Nanobody substitutions at the surface of pilus assembly protein PilY

The nanobody covers a face of Pseudomonadaceae pilus assembly protein PilY that is built mostly from strands. Valine, leucine and tyrosine side chains lie among small glycine and serine residues there, along with acidic glutamates and a helical stretch bearing aspartate and arginines.

Target sequence: MRIRLHLSLTALSLIFLSGLTHAATFEAVGTIDDVRLGQNLVVVEATTYALPNKTVINGTPAILQLKPGYLIGFSGAEASPHPIIESVYLYPDSVRRVEEGEQP

Starting nanobody: QWQLVESGGGLVQAGGSLRLSCTASGFTVSNFIMGWYRQTAGNEREWVALIASSGKTNYADSVKGRFTISRDNAKNTVYLQMNSLKPEDTAVYYCTALEFRGLKFIGPYWGQGTPVTVSS

A model of the two together, with the target as the first chain:
Amino acid sequence: MRIRLHLSLTALSLIFLSGLTHAATFEAVGTIDDVRLGQNLVVVEATTYALPNKTVINGTPAILQLKPGYLIGFSGAEASPHPIIESVYLYPDSVRRVEEGEQP
Amino acid sequence: QWQLVESGGGLVQAGGSLRLSCTASGFTVSNFIMGWYRQTAGNEREWVALIASSGKTNYADSVKGRFTISRDNAKNTVYLQMNSLKPEDTAVYYCTALEFRGLKFIGPYWGQGTPVTVSS
């Protein structure tokens, strides 16, 4: 009888812990494959992410500042149909590398 | 309060191997994007390898297939295994850490660097 009560308390505790957590989050780093500005999507190493205009770098929508070949650190929340990027760090040396490759 | 301590640099013959270590104190490496940069003479620092908090790795094209970044959370240490070394890999190698906190990225933070010389 006490064993059943302890198991119920354990199950309730697991439910409480689940109820106290936020939605699953992610943090990643990768090179941009494609920027789909009109769809608010970015492709990073074959994975598509939503990048809404409210996600900014220095007050400007991040998606306006990204190009294929740039390296980013990024974090956000798991979601369907795509994980949503909420923060972006743009690696400055990756910008220089792409810009140098574009010089005539 | 924060420290990144690199070790393992030195002189090595072309074709050889070397393993760099970066031990962190004051934070937990698994919560950061950890990485290695290098600076060759006369050039700006460039990223070489990164490992995200998930453990996913990324490499610069110049080192893919030759270098491997790894993490030992029990030792709070990140490694760079460098194989098939070329004279072009001669550089000062820096450990880096990029923090994600408060929905913002903070840093990067840098070690002092460990020199690697690859002789032909």

All structures and outcomes here are computed predictions, and none has been checked by experiment. Each design is built on the template, the best variant so far, and compared with it. The starting nanobody is the first template. Substitutions are always in the binder, whose three binding loops are CDR1, CDR2 and CDR3.

Design 1. Methionine in place of Ser54 and arginine in place of Lys56, both in CDR2, come with arginine in place of Leu98 in CDR3. The design ranks far lower. In the template, Ser54 grazes target Glu27, Lys56 forms a salt bridge with target Glu45, and Leu98 rests against target Tyr89. The variant cannot be placed reliably on PilY. Burying a charge beside the tyrosine may be costly, but the substitutions are not separated here.

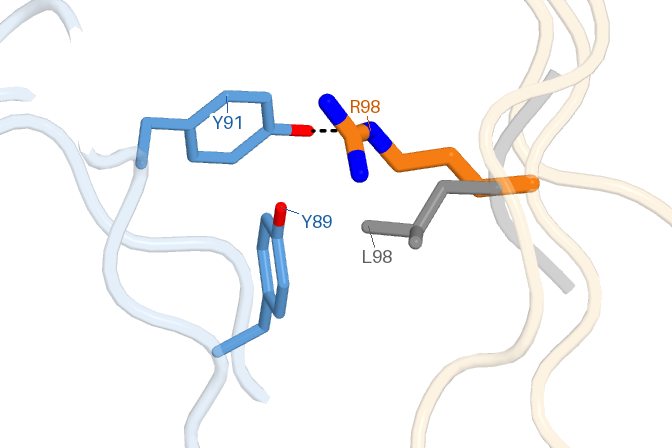
Arginine in place of Leu98 near target Tyr89 and Tyr91, with the old side chain gray, the new one orange and target residues blue. Dashes in these pictures mark polar contacts in a single prediction; only those that persist from model to model count as bonds in the text.

Design 2. With serine in place of Lys104 in CDR3, the nanobody is predicted to bind more tightly. Either side chain only brushes target Ser87, so the local contacts do not explain the gain. Elsewhere, binder Ile33 now meets target Gly73, which may reflect a small change in how the nanobody sits. This design becomes the template.

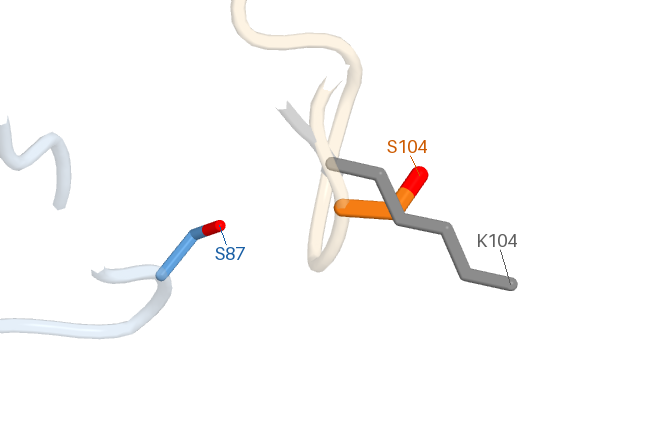
Serine in place of Lys104, beside target Ser87.

Design 3. Aspartate in place of Asn58 in CDR2 ranks far lower. The asparagine hydrogen-bonds to target Thr31 and Glu45 and lies against target Leu71. Aspartate has nearly the same shape, but it lacks the amide hydrogen-bond donor and brings a negative charge close to Glu45. Repulsion and lost hydrogen bonds are the likely causes. Binder Trp47 also loses its packing against target Ser94 and Arg97.

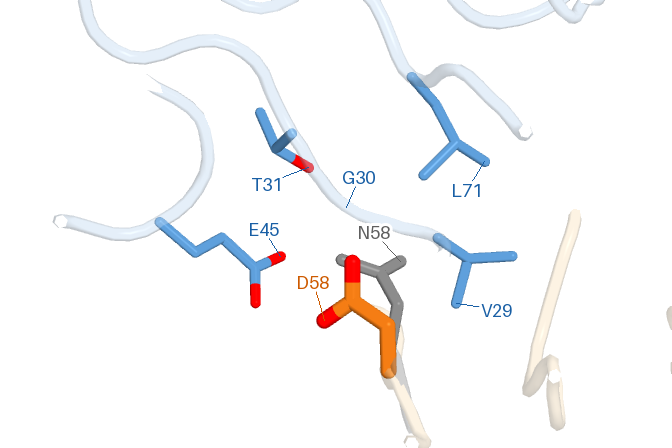
Aspartate in place of Asn58, with target Thr31, Glu45 and Leu71.

Design 4. Lysine in place of Asn58 leaves the ranking about level. Lysine keeps the hydrogen bond to target Thr31, lies along target Gly30 and Leu71, and forms a salt bridge with target Glu45. Losses elsewhere may offset that pairing, as binder Tyr37 lets go of target Asp93 and binder Ile33 leaves target Gly73. The site seems to accept a neutral or positive hydrogen-bond donor. Asn58 stays.

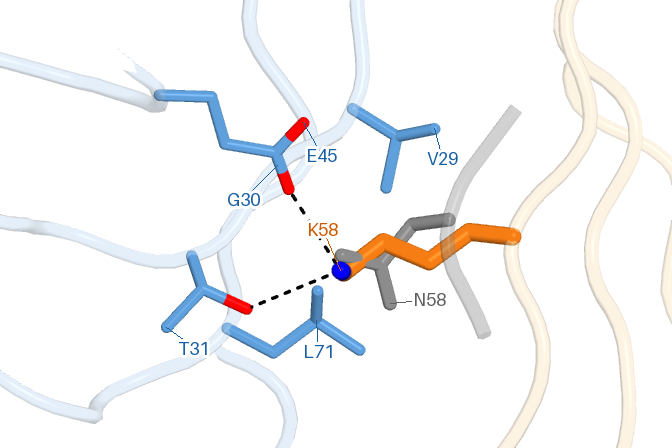
Lysine in place of Asn58, with target Gly30, Thr31, Glu45 and Leu71.

Design 5. Arginine in place of Lys56, now alone, makes no appreciable difference to predicted binding. The salt bridge to target Glu45 gives way to a hydrogen bond with target Tyr49, apparently an even trade. This substitution by itself is therefore unlikely to explain design 1. The template keeps lysine.

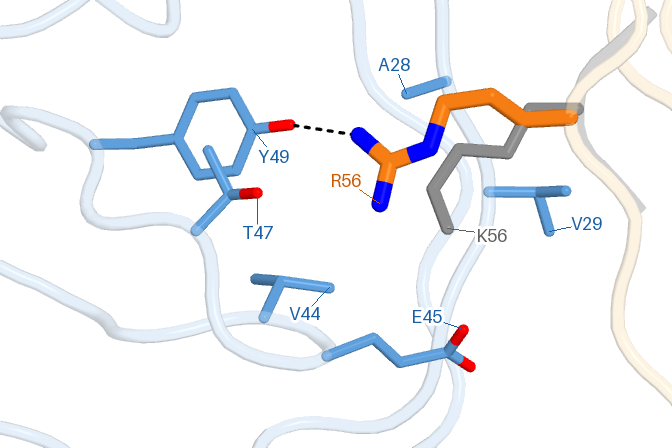
Arginine in place of Lys56, with target residues including Glu45 and Tyr49.

Design 6. This design combines serine in place of Ala52 in CDR2 with isoleucine in place of Leu103 and glycine in place of Pro108 in CDR3. It is predicted to bind much more weakly. The original residues sit against target Ala28, Glu86 and Tyr89, respectively, while the variant's position is too uncertain to assign contacts. Added polarity, altered branching or a looser loop could each contribute. None is carried forward.

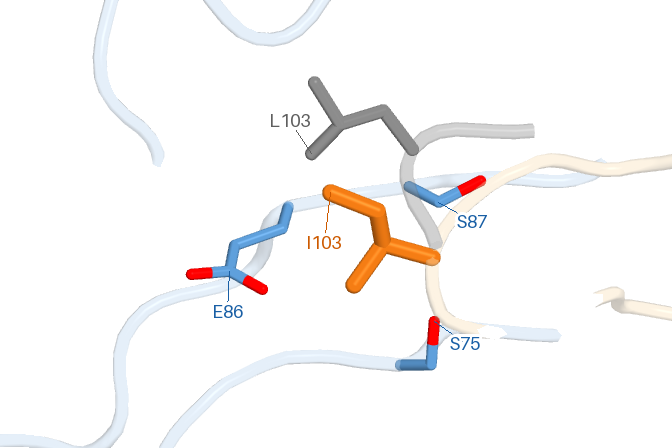
Isoleucine in place of Leu103, with the variant overlaid on the template's pose near target Ser75, Glu86 and Ser87.

Design 7. Histidine in place of Phe32 in CDR1 ranks higher. Phenylalanine makes only glancing contact with target Glu27, whereas histidine hydrogen-bonds to it. A polar ring plausibly suits this acidic neighbour better. Binder Ile33 and Leu98 also gain contact with target Ala28 and Tyr91, respectively, while binder Tyr37, Trp47 and Ala52 give up some packing. His32 enters the template.

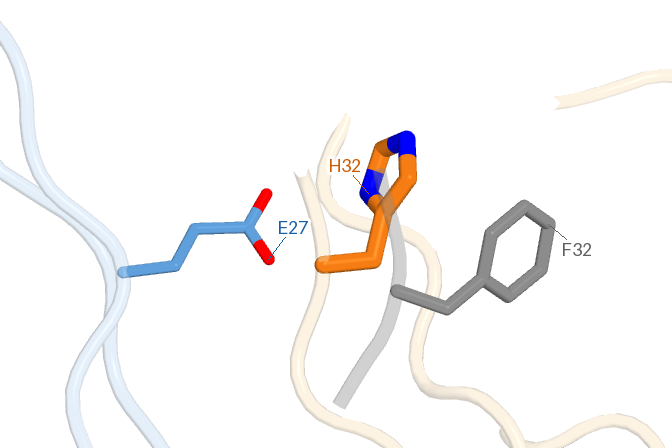
Histidine in place of Phe32, beside target Glu27.

Design 8. With aspartate in place of Phe100 in CDR3, the design ranks about the same. The phenyl ring spreads over target Glu27, Gly73, Phe74, Ser75, Ser87 and Val88. Aspartate instead hydrogen-bonds to Ser75 and sits near the like charge of Glu27, so the local contacts do not readily explain a level result. Compensation may come from CDR2, where Ala52 regains target Ala28 and Ser53 makes a backbone hydrogen bond with target Glu27. Phe100 is retained.

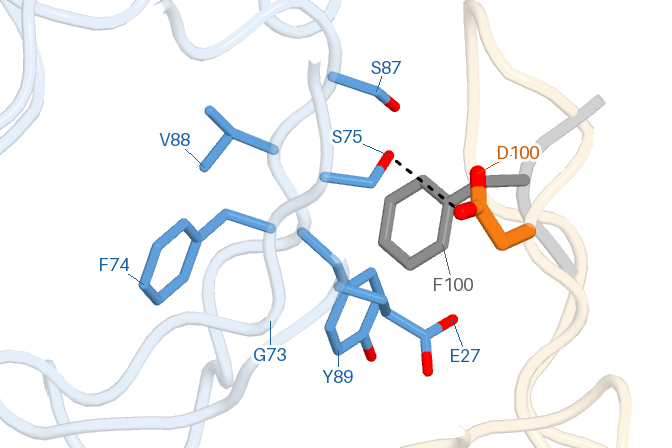
Aspartate in place of Phe100, among target Glu27, Gly73, Phe74, Ser75 and Ser87.

Design 9. Aspartate in place of His32 accompanies isoleucine in place of both Leu98 and Phe105 in CDR3. The combination is predicted to bind more tightly. Asp32 loses the hydrogen bond to target Glu27 and scarcely reaches it. Ile98 keeps target Tyr89 but leaves Tyr91. Ile105 lies against target Ser87, Val88 and Tyr89, where phenylalanine meets only Tyr89, and framework residues Tyr37 and Trp47 recover packing against the target helix. The branched side chains may fit the strand better, although no single substitution can take the credit. All three pass into the template.

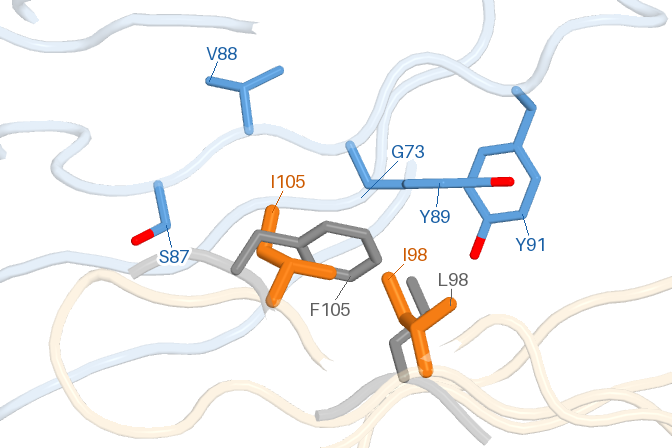
Isoleucine in place of Phe105 and of Leu98, with target Ser87, Val88, Tyr89 and Tyr91.

Design 10. Alanine in place of Ile105 leaves predicted binding essentially unchanged. Alanine still touches target Tyr89, and a backbone hydrogen bond with target Ser87 replaces the packing against Ser87 and Val88. Bulk at this position appears dispensable, which cautions against attributing design 9 to the wider reach of Ile105. The template keeps isoleucine.

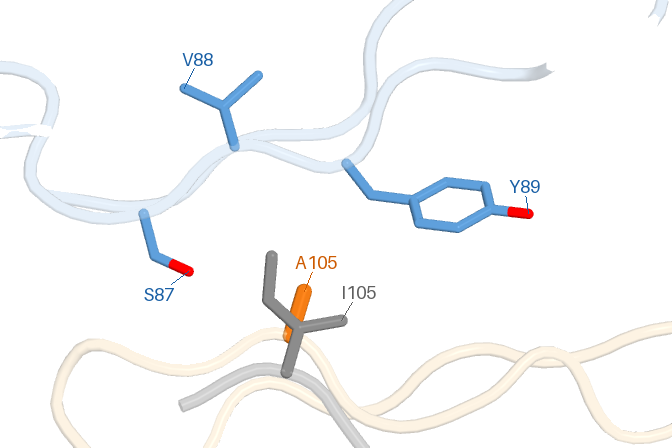
Alanine in place of Ile105, beside target Ser87, Val88 and Tyr89.

Design 11. Phenylalanine in place of Asp32, threonine in place of Ala52 and phenylalanine in place of Ile105 together rank far lower. Phe32 finds no stable partner, and Phe105 keeps target Val88 and Tyr89 but loses Ser87. Thr52 meets target Ala28 and Val29, where alanine meets Glu27 and Ala28. Binder Trp47 also loses packing against target Ser94 and Arg97. The larger side chains may shift the nanobody, but their individual effects are unresolved. The template stands.

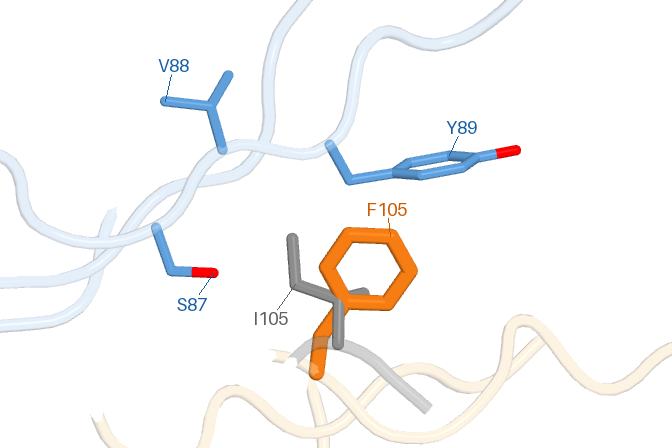
Phenylalanine in place of Ile105, beside target Ser87, Val88 and Tyr89.

Design 12. With tyrosine in place of Phe100, the nanobody is predicted to bind more weakly. The ring still lies on target Phe74, Ser75 and Ser87, and tyrosine adds hydrogen bonds to the backbone of target Gly73 and Phe74. It loses phenylalanine's packing against target Glu27 and Gly73, however. The new bonds may not repay that loss and the cost of stripping water from the hydroxyl.

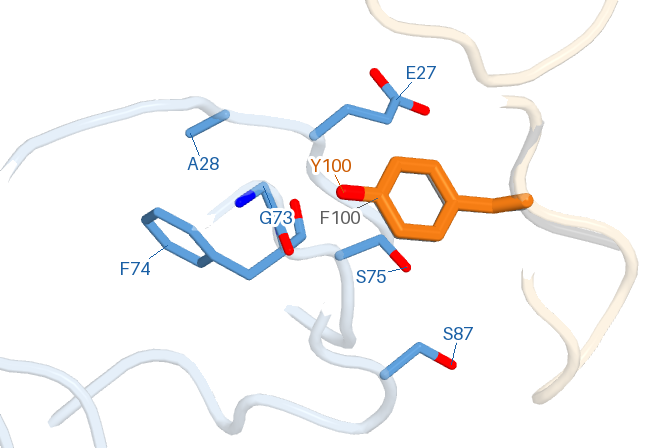
Tyrosine in place of Phe100, with target Glu27, Gly73, Phe74, Ser75 and Ser87.

Design 13. Arginine in place of Phe100 ranks far below the template. It lies along target Glu27 and hydrogen-bonds to target Thr25 and the backbone of Phe26, giving up the ring's patch at Gly73, Phe74, Ser75 and Ser87. Binder Ser54 also loses its hydrogen bond to the backbone of target Glu27. Polar contacts outside the patch seem a poor exchange for occupying it.

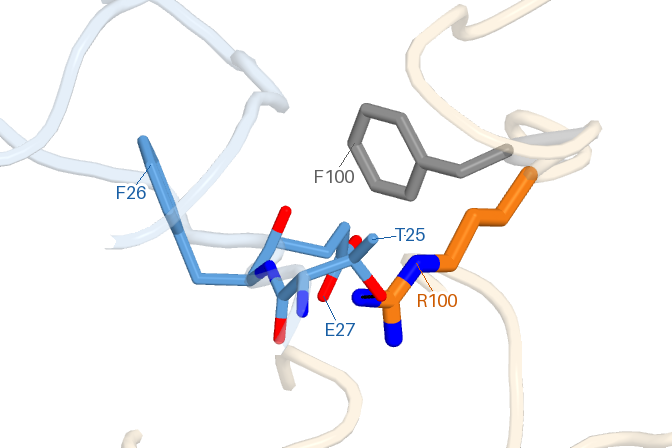
Arginine in place of Phe100 near target Thr25, Phe26 and Glu27, with the old binder overlaid on the new pose.

Design 14. Isoleucine in place of Phe100 gives much weaker predicted binding. It keeps contact with target Gly73, Phe74, Ser75 and Ser87 but no longer reaches Glu27. The backbone hydrogen bond with target Ser87 moves from binder Leu103 to Gly102, and binder Ser54 and Lys56 lose their holds on target Glu27 and Ala28, respectively. Hydrophobicity alone appears insufficient, perhaps because the branched shape seats the loop differently.

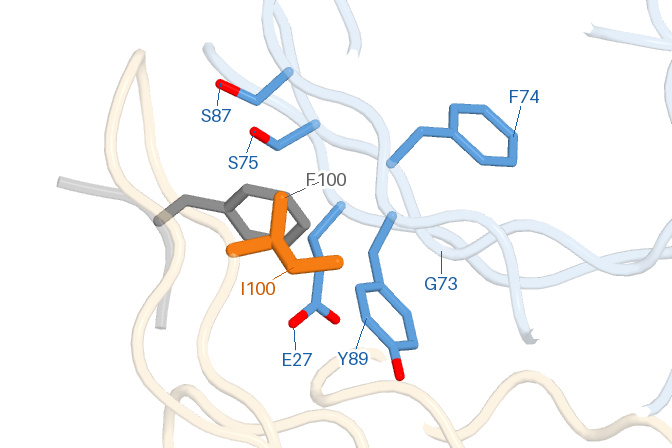
Isoleucine in place of Phe100, among target Glu27, Gly73, Phe74, Ser75 and Ser87.

Design 15. The design with serine in place of Phe100 ranks far lower. Serine only skims target Glu27 and Ser75, and binder Ala52, Ser54 and Lys56 lose contacts around target Glu27 and Ala28. Lost ring packing is a plausible cause, but an incomplete one, since aspartate is tolerated in design 8. That variant has a hydrogen bond to Ser75 and a different template, and either could matter.

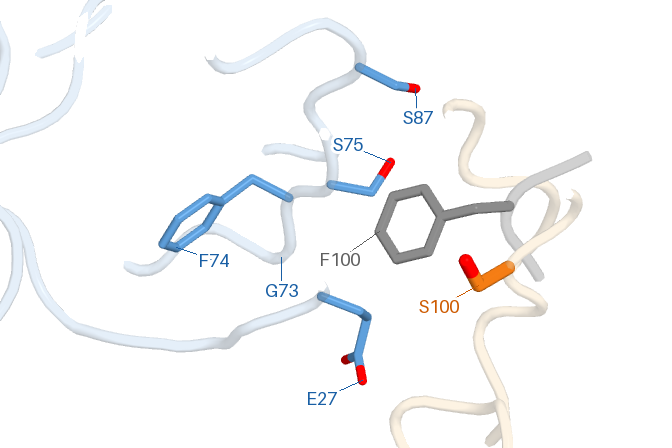
Serine in place of Phe100, with target Glu27, Gly73, Phe74, Ser75 and Ser87.

Design 16. Methionine in place of Leu50 in CDR2 joins tyrosine in place of both Phe100 and Gly102 in CDR3. The nanobody is predicted to bind far more weakly. In the template, Leu50 nestles among target Val29, Leu71 and Tyr91, Phe100 covers the patch around target Phe74, and Gly102 just reaches target Ser87. No dependable arrangement emerges for the variant. Tyr100 alone gives a smaller drop, so a disturbed hydrophobic fit at position 50 or crowding at 102 may add to it.

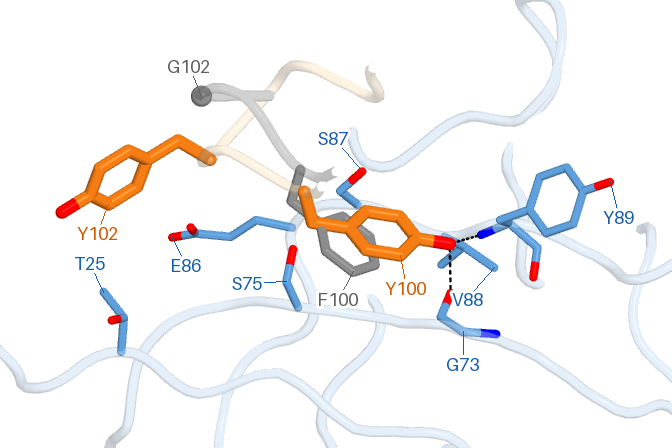
Tyrosine in place of Phe100 and of Gly102, near target Gly73, Ser75, Glu86 and Ser87.

Design 17. Histidine in place of Phe100 ranks lower. Its ring keeps contact with target Glu27, Phe74, Ser75 and Ser87 and hydrogen-bonds to the serines, but it leaves Gly73. Target Ser87 also loses its backbone hydrogen bond with binder Leu103 and its packing with Ile105. As with tyrosine, a flat ring seems to limit the loss on this template, while added hydrogen bonds bring no net gain.

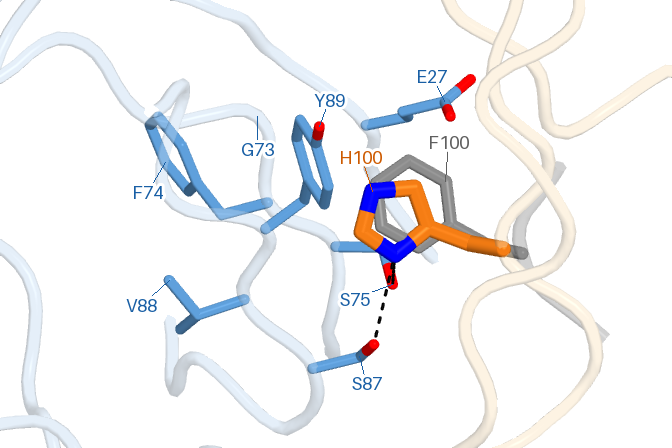
Histidine in place of Phe100, among target Glu27, Gly73, Phe74, Ser75 and Ser87.

The best overall is design 9, which ranks far higher than the starting nanobody. It carries aspartate in place of Phe32, isoleucine in place of Leu98, serine in place of Lys104 and isoleucine in place of Phe105.

Final nanobody: QWQLVESGGGLVQAGGSLRLSCTASGFTVSNDIMGWYRQTAGNEREWVALIASSGKTNYADSVKGRFTISRDNAKNTVYLQMNSLKPEDTAVYYCTAIEFRGLSIIGPYWGQGTPVTVSS

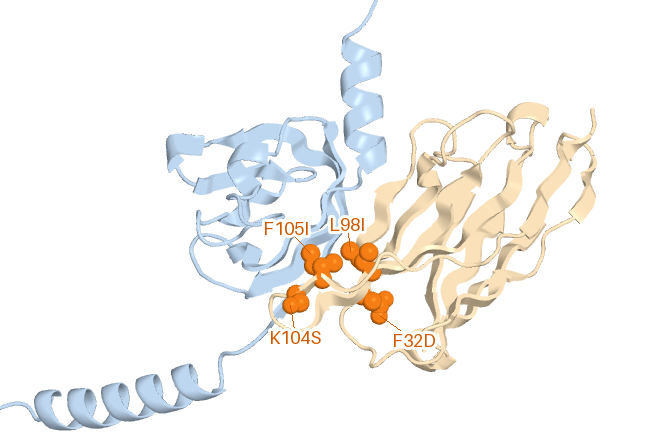
The whole final complex, with PilY pale blue, the nanobody pale orange and side chains that differ from the start as orange spheres.

The predictions favor a binder that covers PilY's strands with nonpolar side chains. Binder Ile33 and Leu50 share target Val29, and binder Ile98, Ile105 and Pro108 gather around target Tyr89, with alanine also acceptable at 105. At position 100, nothing tried improves on phenylalanine over the target stretch from Gly73 to Ser75. Tyrosine and histidine rank lower, and arginine, isoleucine and serine far lower, while aspartate holds level on the one earlier template where it is tried.

Around this core, the favored design matches the target's polar groups. Target Glu45 is best met by a hydrogen-bond donor at binder position 58, either asparagine or lysine, and position 56 accepts lysine or arginine. Binder Ser53 and Ser54 hydrogen-bond to target Glu27. In the framework, which is not varied here, Tyr37 and Trp47 engage target Asp93, and Glu44 pairs with target Arg96. The predictions also lean toward a polar residue at 32 and serine over lysine at 104. They disfavor a negative charge at 58 and, on the evidence of combined substitutions only, suggest caution with arginine at 98 and with replacing Leu50, Ala52, Ser54, Gly102, Leu103 or Pro108.